Nanobody designs against a bacterial HicA family toxin

The starting design is a 124-residue nanobody modelled against a HicA family toxin from a bacterial type II toxin-antitoxin system. All three of its CDR loops meet a surface made of target helices and the loops beside them. The structures and effects described here are computational, with a prediction rather than an experiment deciding each outcome.

Target sequence: MGGARSRKMGRCDAVVEKARSSPSNLRFEEAVSLAECLGFEHVRTTGSNQIFTRAGFEGRPLNLQRVRGGKAKKRQVEQLLKIFDARADEEQ

Starting binder sequence: QVQLVESGGGLVQPGGSLRLSCAASGFYFSIHIMAWFRQAPGKEREGVSWLDPFGGKATYVDSVKDRFTISRHNANNTVYLQMNMLKPEDTAIYYCAAGEYAGGGRGPEDYDYWGQGTQVTVSS

Co-folded model of the target and the binder:
């Protein structure tokens, strides 16, 4: 087997693209996927709020809410994109 | 177009060192696990090393632990494998791969993007 297998954009890349192009149209499950792709884990649910955090992270927990039509809240999608941009600058 | 391009392979004497590079493009490099796999003639492709994103953990198979170091540089979308104290049994084609951070495994079936490979030969 000599050839590398190049694939269409994977799940995490696809959800980032959708969030950037249509932040008001992201399904709630897609917003959860985006959070997970950024290293967040669901830790509890309080009413309509799902709370996420990252291992070893001292920052504020991330809140995601399902809104009308099974969508994620636009402001929270935009917060996820800000987190994505900030993490793109992290060094190993 | 997703692309992973390995370089830095070659012929080296036992005990020598090589540094492999993998330049990535066409996907969001900074959120992926980057990994090195290798395949020796007549053998199955096997994992060598895995590096979590976000300043995360590096993991190695036992046979290369303490000899190989994986690292990444997000600013230039490149992952590296520093290989020291090379042995003839390290001879293989080395492949760079990228996979999802959440829920990802360590086997080749869990990796979305692959390079074409670079040959490493350790011989007298």
């Amino acid at each position: 087997m000599g050839g590398a297998r190049s694939r269409k954009m994977g799940r995490c890349d696809a959800v980032v693209e959708k969030a950037r192009s249509s932040p008001s149209n992201l399904r709630f499950e897609e917003a959860v996927s985006l959070a997970e792709c950024l290293g967040f884990e669901h830790v509890r649910t309080t009413g309509s709020n799902q709370i996420f955090t990252r291992a070893g992270f001292e920052g504020r927990p991330l809140n995601l809410q399902r809104v009308r039509g099974g969508k994620a809240k636009k402001r929270q999608v935009e917060q996820l994109l800000k987190i994505f941009d900030a993490r793109a600058d992290e060094e190993q | 177009q997703v692309q992973l391009v390995e370089s830095g392979g070659g012929l080296v004497q036992p005990g020598g060192s090589l540094r492999l590079s993998c330049a990535a493009s066409g996907f969001y490099f900074s959120i992926h696990i980057m990994a090195w796999f290798r395949q020796a003639p007549g053998k199955e492709r096997e994992g060598v090393s895995w590096l979590d994103p976000f300043g995360g953990k590096a993991t190695y198979v036992d046979s290369v632990k303490d000899r190989f170091t994986i690292s990444r540089h997000n600013a230039n979308n490149t992952v590296y494998l520093q290989m020291n104290m090379l042995k003839p049994e390290d001879t293989a084609i080395y492949y760079c791969a990228a996979g999802e951070y959440a829920g990802g495994g360590r086997g080749p079936e869990d990796y979305d993007y692959w390079g074409q490979g670079t040959q490493v030969t350790v011989s007298s």

Numbering is sequential along each chain and follows no antibody scheme. In CDR1, binder Y28 lies across target D13, V16, E17 and F84, with a hydrogen bond to E17 and a backbone hydrogen bond to D13. Binder S30 touches target A88, binder I31 rests against target F84, and binder H32 hydrogen bonds to target D13. In CDR2, F54 sits against target L38 and R87.

In CDR3, E100 lies against target R11 and C12 and forms a salt bridge with R11, while binder Y101 and A102 meet target G39 and E36, respectively. Binder Y113 hydrogen bonds to target D13 and the backbone of G10. Each variant is made from the best design so far, called the template, and is compared with it.

1. When introduced into this binder, Y to S at position 28, F to Q at position 54 and D to W at position 112 are predicted to impair binding severely. The mutations replace the aromatic rings that cover target V16, F84 and L38 with smaller polar groups, and add bulk where binder D112 only grazes target R7 and G10. No reliable pose emerges. Lost hydrophobic packing is a plausible cause, though no single mutation can be blamed.

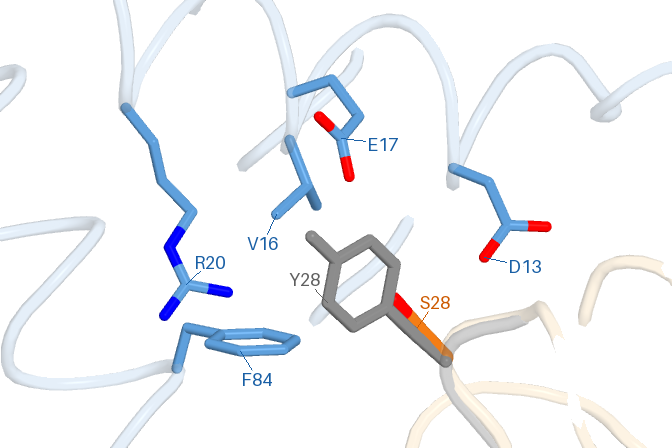
Y to S at position 28 is laid onto the template pose near target D13, V16, E17 and F84, with the old side chain gray, the new one orange and target residues blue. These views use one predicted model apiece and draw its polar contacts as dashes; the description keeps to bonds found in a majority of the models.

2. F to N at position 54, G to Q at position 55 and Y to L at position 101 give what is likely a poorer binder than the template, by prediction. The rings facing target L38, R87 and G39 are gone, and a glycine that skims target E91 gains a side chain. The variant cannot be placed with confidence, so reduced packing and a less flexible CDR2 are only possible explanations.

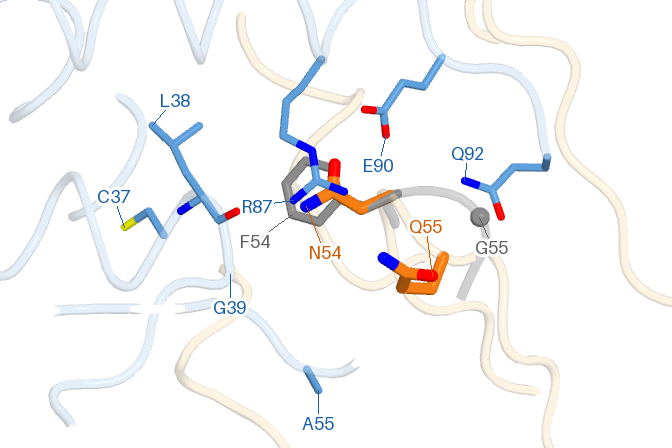
F to N at position 54 and G to Q at position 55 are overlaid on the template pose beside target L38, G39 and R87.

3. Computationally, the binder carrying I to M at position 31, H to N at position 32 and E to L at position 100 binds very unfavorably compared with the template. Leucine cannot keep the salt bridge to target R11, and the other mutations alter the side chains meeting target F84 and D13. Any of these could contribute, and there is no dependable structure to distinguish them.

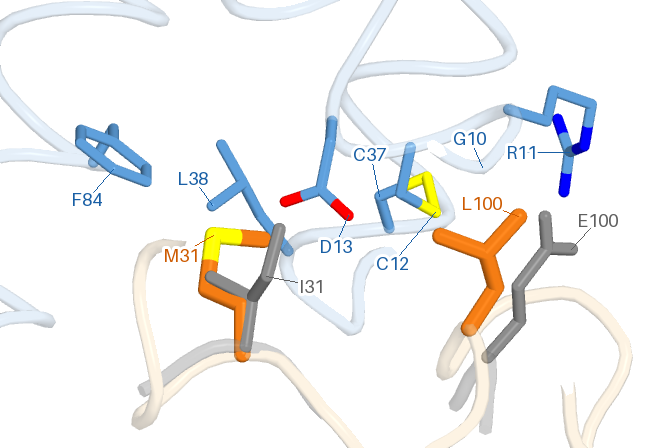
I to M at position 31 and E to L at position 100 appear on the template pose with target R11, C12, D13 and F84.

4. Introduced alone, F to Y at position 54 is predicted to impair binding greatly. The only addition is a hydroxyl on the ring that lies against target L38 and R87, yet the binder no longer finds a convincing pose. The site may lack room for the hydroxyl, or may bury it without a hydrogen bond partner. The starting design remains the template.

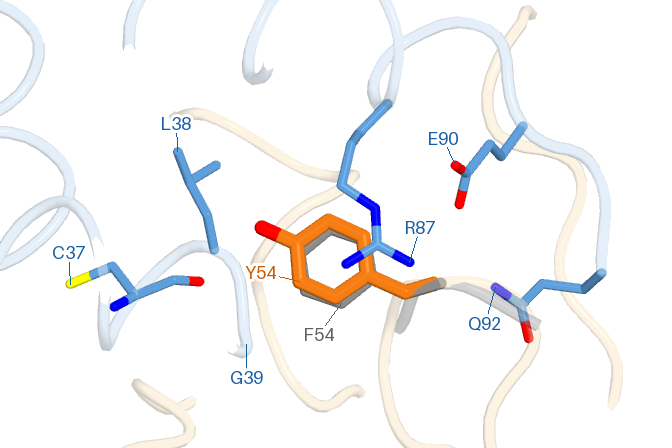
F to Y at position 54 is set on the template pose next to target L38, G39 and R87.

5. H to K at position 32 yields a design predicted to be a better binder than the template. The histidine's hydrogen bond to target D13 becomes a salt bridge. Lysine carries a full positive charge, whereas histidine is mostly neutral, so it probably complements the aspartate better. Binder S30 loses its contact with target A88, an apparently affordable cost. This variant becomes the template.

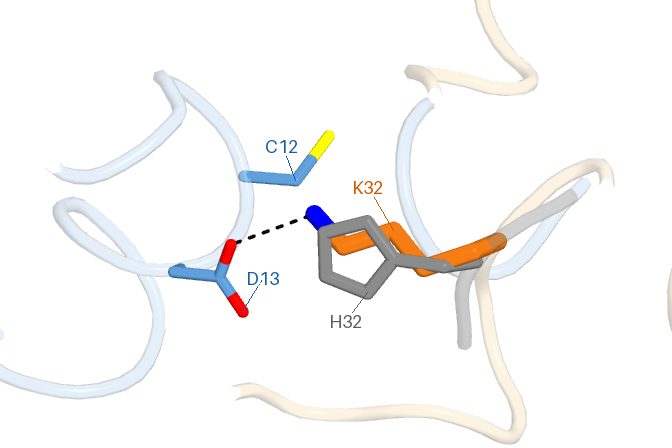
H to K at position 32 is shown with target C12 and D13.

6. In the computation, the binder carrying Y to W at position 28, F to D at position 54 and E to T at position 100 binds far less favorably than the template. In the template, binder E100 hydrogen bonds to the backbone of target R11 and C12, which threonine may be too short to reach. Aspartate also brings a charge toward hydrophobic target L38, and tryptophan changes the ring fitted against target V16 and F84. With no trustworthy pose, these remain inferences.

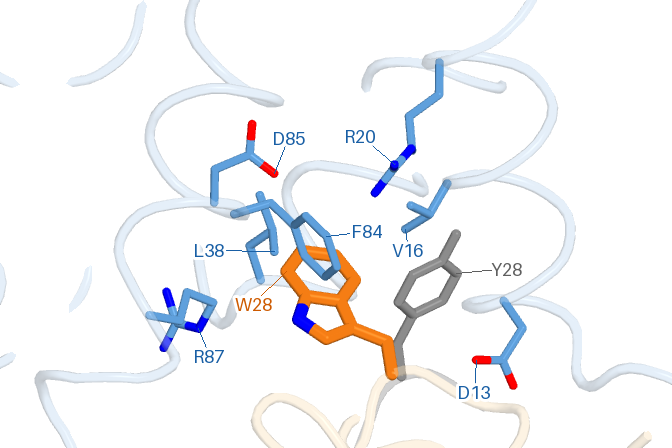
Y to W at position 28 is superimposed on the template pose near target D13, V16, R20 and F84.

7. When introduced into the template, K to T at position 32 is expected to impair binding sharply. Threonine is short and uncharged, so it cannot form the salt bridge to target D13, and the binder's placement becomes uncertain. Since histidine supports a pose and lysine improves on it, this position seems to need enough reach to bond with D13, with positive charge an added benefit.

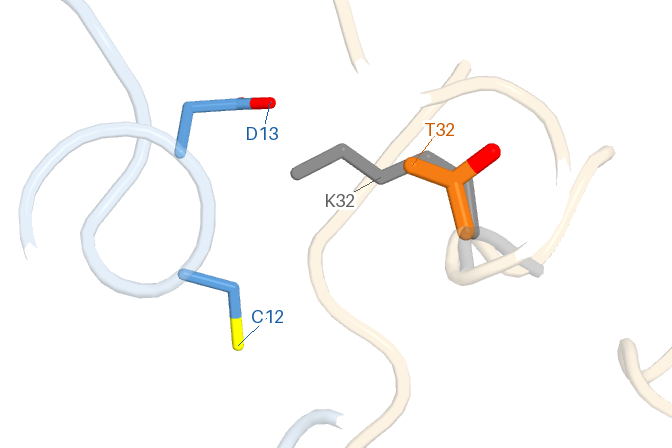
K to T at position 32 is laid onto the template pose beside target C12 and D13.

8. Y to H at position 28, A to G at position 102 and Y to F at position 113 make a likely poorer binder than the template, as modelled. Binder H28 still meets target D13, V16 and F84 but loses both the packing and the hydrogen bond with E17. Binder G102 gives up the contact with target E36. Binder F113 loses the hydrogen bonds to target G10 and D13 and only brushes K8 through G10. The cost cannot be divided among these losses.

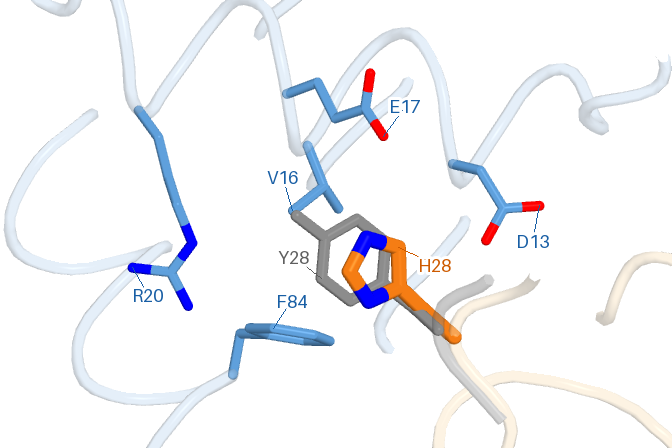
Y to H at position 28 is shown among target D13, V16, E17 and F84.

9. Computationally, the binder carrying F to S at position 27 compares very unfavorably with the template. Binder F27 makes only glancing contact with target D13, so the contacts do not explain why the variant has no reliable pose. The ring may instead support CDR1 from within the nanobody, holding its neighbor Y28 in place.

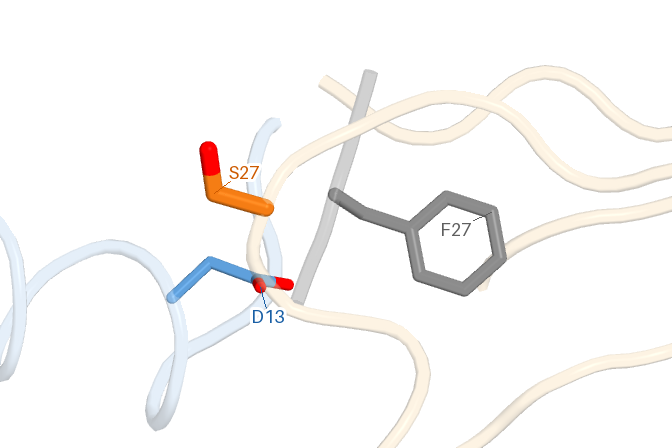
F to S at position 27 is overlaid on the template pose with target D13.

10. Introduced together, K to H at position 32, I to T at position 33 and G to S at position 107 are predicted to impair binding. The salt bridge to target D13 reverts to a hydrogen bond and the pose shifts. Binder E100 loses its bonds to the backbone of target R11 and C12, and binder A102 leaves target E36. Positions 33 and 107 have no consistent target contact before or after. Losing lysine is the natural suspect given variant 5, but the other mutations may also move the loops.

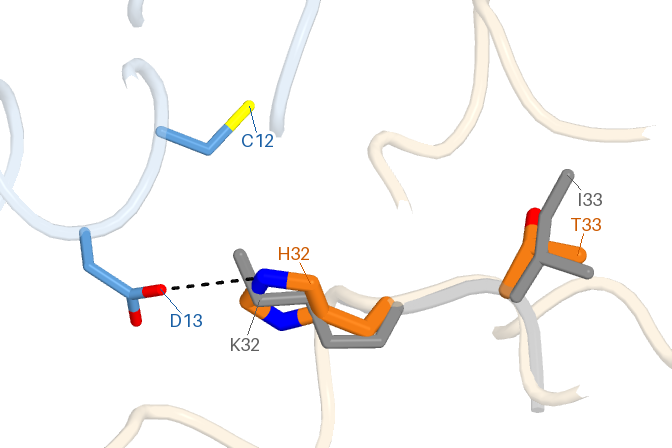
K to H at position 32 and I to T at position 33 are shown with target C12 and D13.

11. Y to I at position 28, F to Y at position 54 and Y to I at position 113 produce what is predicted to be a far poorer binder than the template. Isoleucine side chains cannot replace the tyrosines' hydrogen bonds to target E17, G10 and D13, and no credible pose results. Tyrosine at position 54 is already damaging alone in variant 4, so this result says little about either isoleucine.

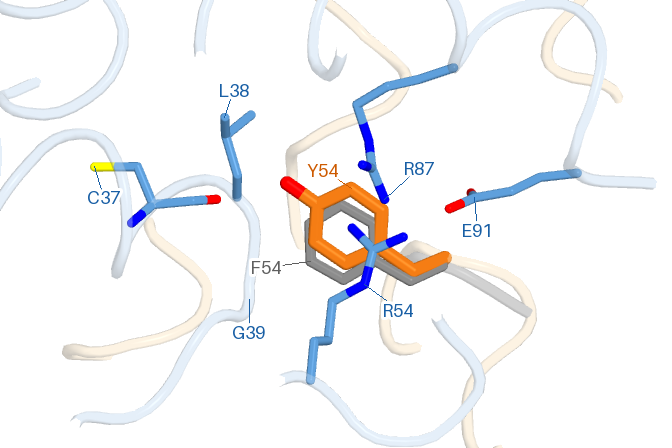
F to Y at position 54 appears on the template pose near target L38, G39, R54 and R87.

12. As computed, the binder carrying I to T at position 33, P to I at position 108 and Y to F at position 113 binds favorably compared with the template. Binder F113 gives up the hydrogen bonds to target G10 and D13 but lies against K8 as well as M9, and binder A102 gains a backbone hydrogen bond to target R11. Positions 33 and 108 make no lasting target contact, though replacing proline may let CDR3 settle differently. T33 and F113 also occur in poorer variants, and none of the mutations is tested alone. All three pass into the new template, alongside K32.

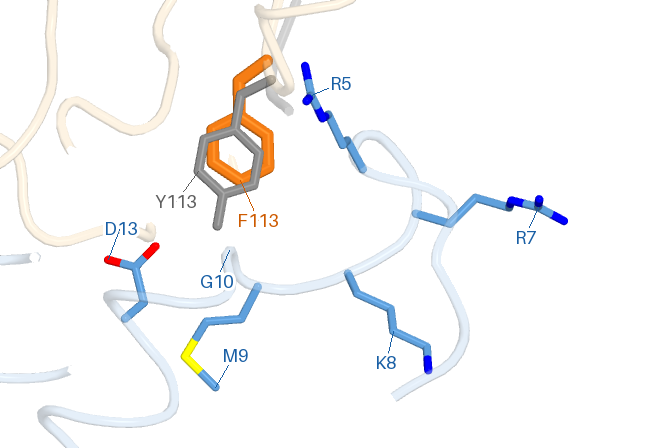
Y to F at position 113 is shown beside target K8, M9, G10 and D13.

13. When introduced into this template, E to H at position 100 is predicted to impair binding severely. The glutamate hydrogen bonds to the backbone of target R11 and C12, despite lying near the like charge of D13. Histidine removes that repulsion, yet the variant has no well-defined pose. This suggests that the carboxylate's bonds are worth more than the repulsion costs, perhaps because backbone NH groups at the start of a helix favor a negative partner.

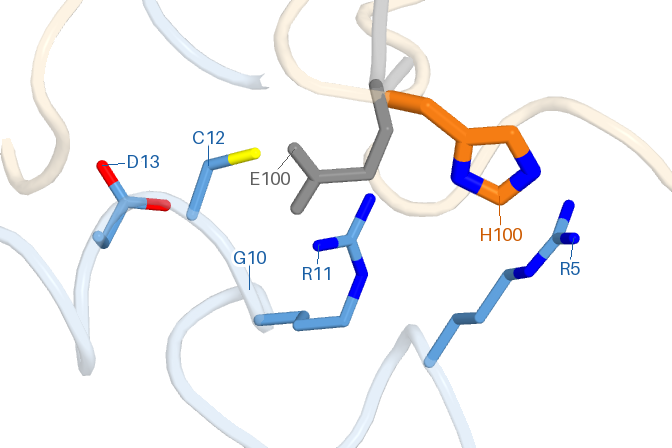
E to H at position 100 is set on the template pose near target G10, R11, C12 and D13.

14. E to D at position 100 gives a likely better binder than the template, by prediction. Aspartate keeps the bonds to the backbone of target R11 and C12 and the packing against C12, and it remains close to D13. The visible gain is nearby, where binder A102 now meets target C37. The shorter side chain may draw CDR3 closer while preserving the carboxylate. D100 joins the template.

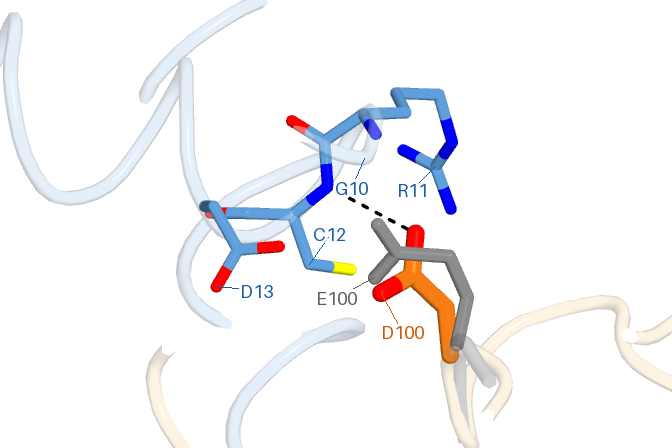
E to D at position 100 is shown with target G10, R11, C12 and D13.

15. Computationally, the binder carrying F to R at position 27 binds much less favorably than the template. The arginine sits near the like charge of target R20. Binder Y28 loses its backbone hydrogen bond to target D13, while binder R72 loses a backbone bond to target Q92 and binder H73 its packing against target E91. Repulsion may contribute, but uncharged serine also fares badly here, so loss of the ring's support for CDR1 better fits both results.

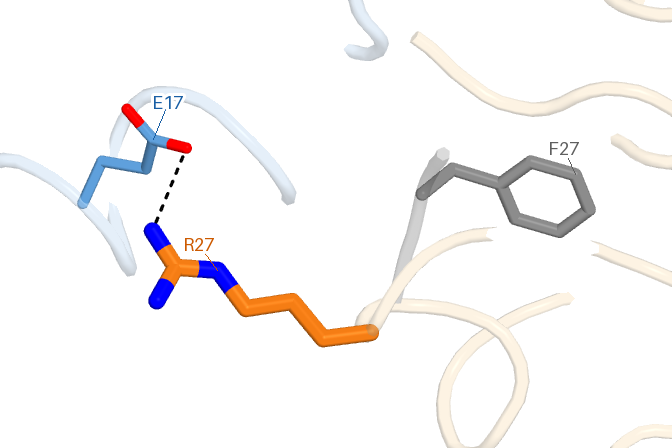
F to R at position 27 is shown near target E17, with the template binder laid onto the variant's pose.

16. Introduced together, F to N at position 27, F to S at position 54 and F to S at position 113 are expected to impair binding greatly. Small polar side chains replace the ring against target L38, G39 and R54, the ring against target M9, and the ring that may brace CDR1. The binder cannot be reliably placed. This agrees with the single mutations at positions 27 and 54, but leaves the role of position 113 unresolved.

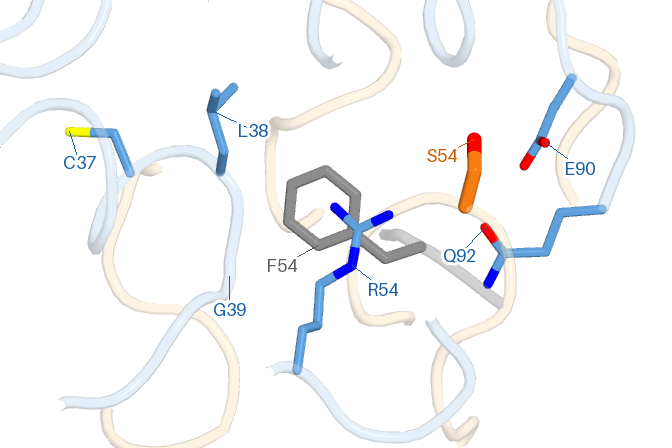
F to S at position 54 is overlaid on the template pose beside target L38, G39 and R54.

The best design overall is variant 14, which carries K32, T33, D100, I108 and F113. It is predicted to bind far better than the starting design, although confidence in its modelled interface is only moderate.

Final binder sequence: QVQLVESGGGLVQPGGSLRLSCAASGFYFSIKTMAWFRQAPGKEREGVSWLDPFGGKATYVDSVKDRFTISRHNANNTVYLQMNMLKPEDTAIYYCAAGDYAGGGRGIEDYDFWGQGTQVTVSS

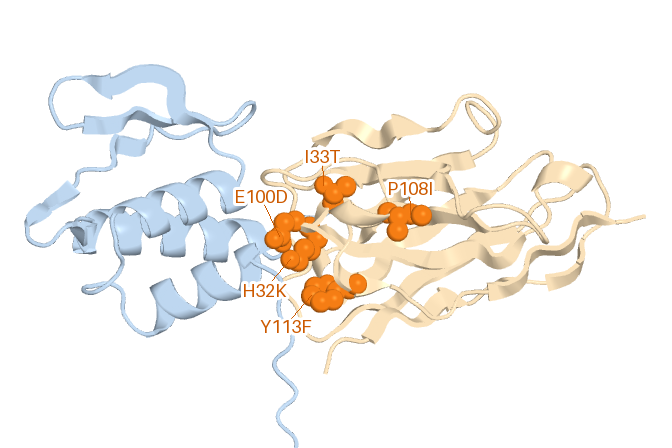
The whole final complex is shown with the target pale blue, the binder pale orange and the side chains that differ from the start as orange spheres.

The predictions favor a binder that engages target R11 through D13 with both a positive and a negative side chain. Lysine at binder position 32 pairs with target D13, and a carboxylate at position 100, preferably aspartate, bonds to the backbone of target R11 and C12. Around these, they favor phenylalanine at position 54 against target L38 and G39, and phenylalanine at position 27 despite its slight contact. Binder Y28 across target V16, E17 and F84, and binder A102 against target E36 and C37, are worth keeping, though both are changed only in combination. Position 113 accommodates either tyrosine or phenylalanine beside target M9. The changes to avoid, on these predictions, are a polar or charged replacement at position 27, even an added hydroxyl at position 54, a short neutral side chain at position 32, and loss of the acid at position 100.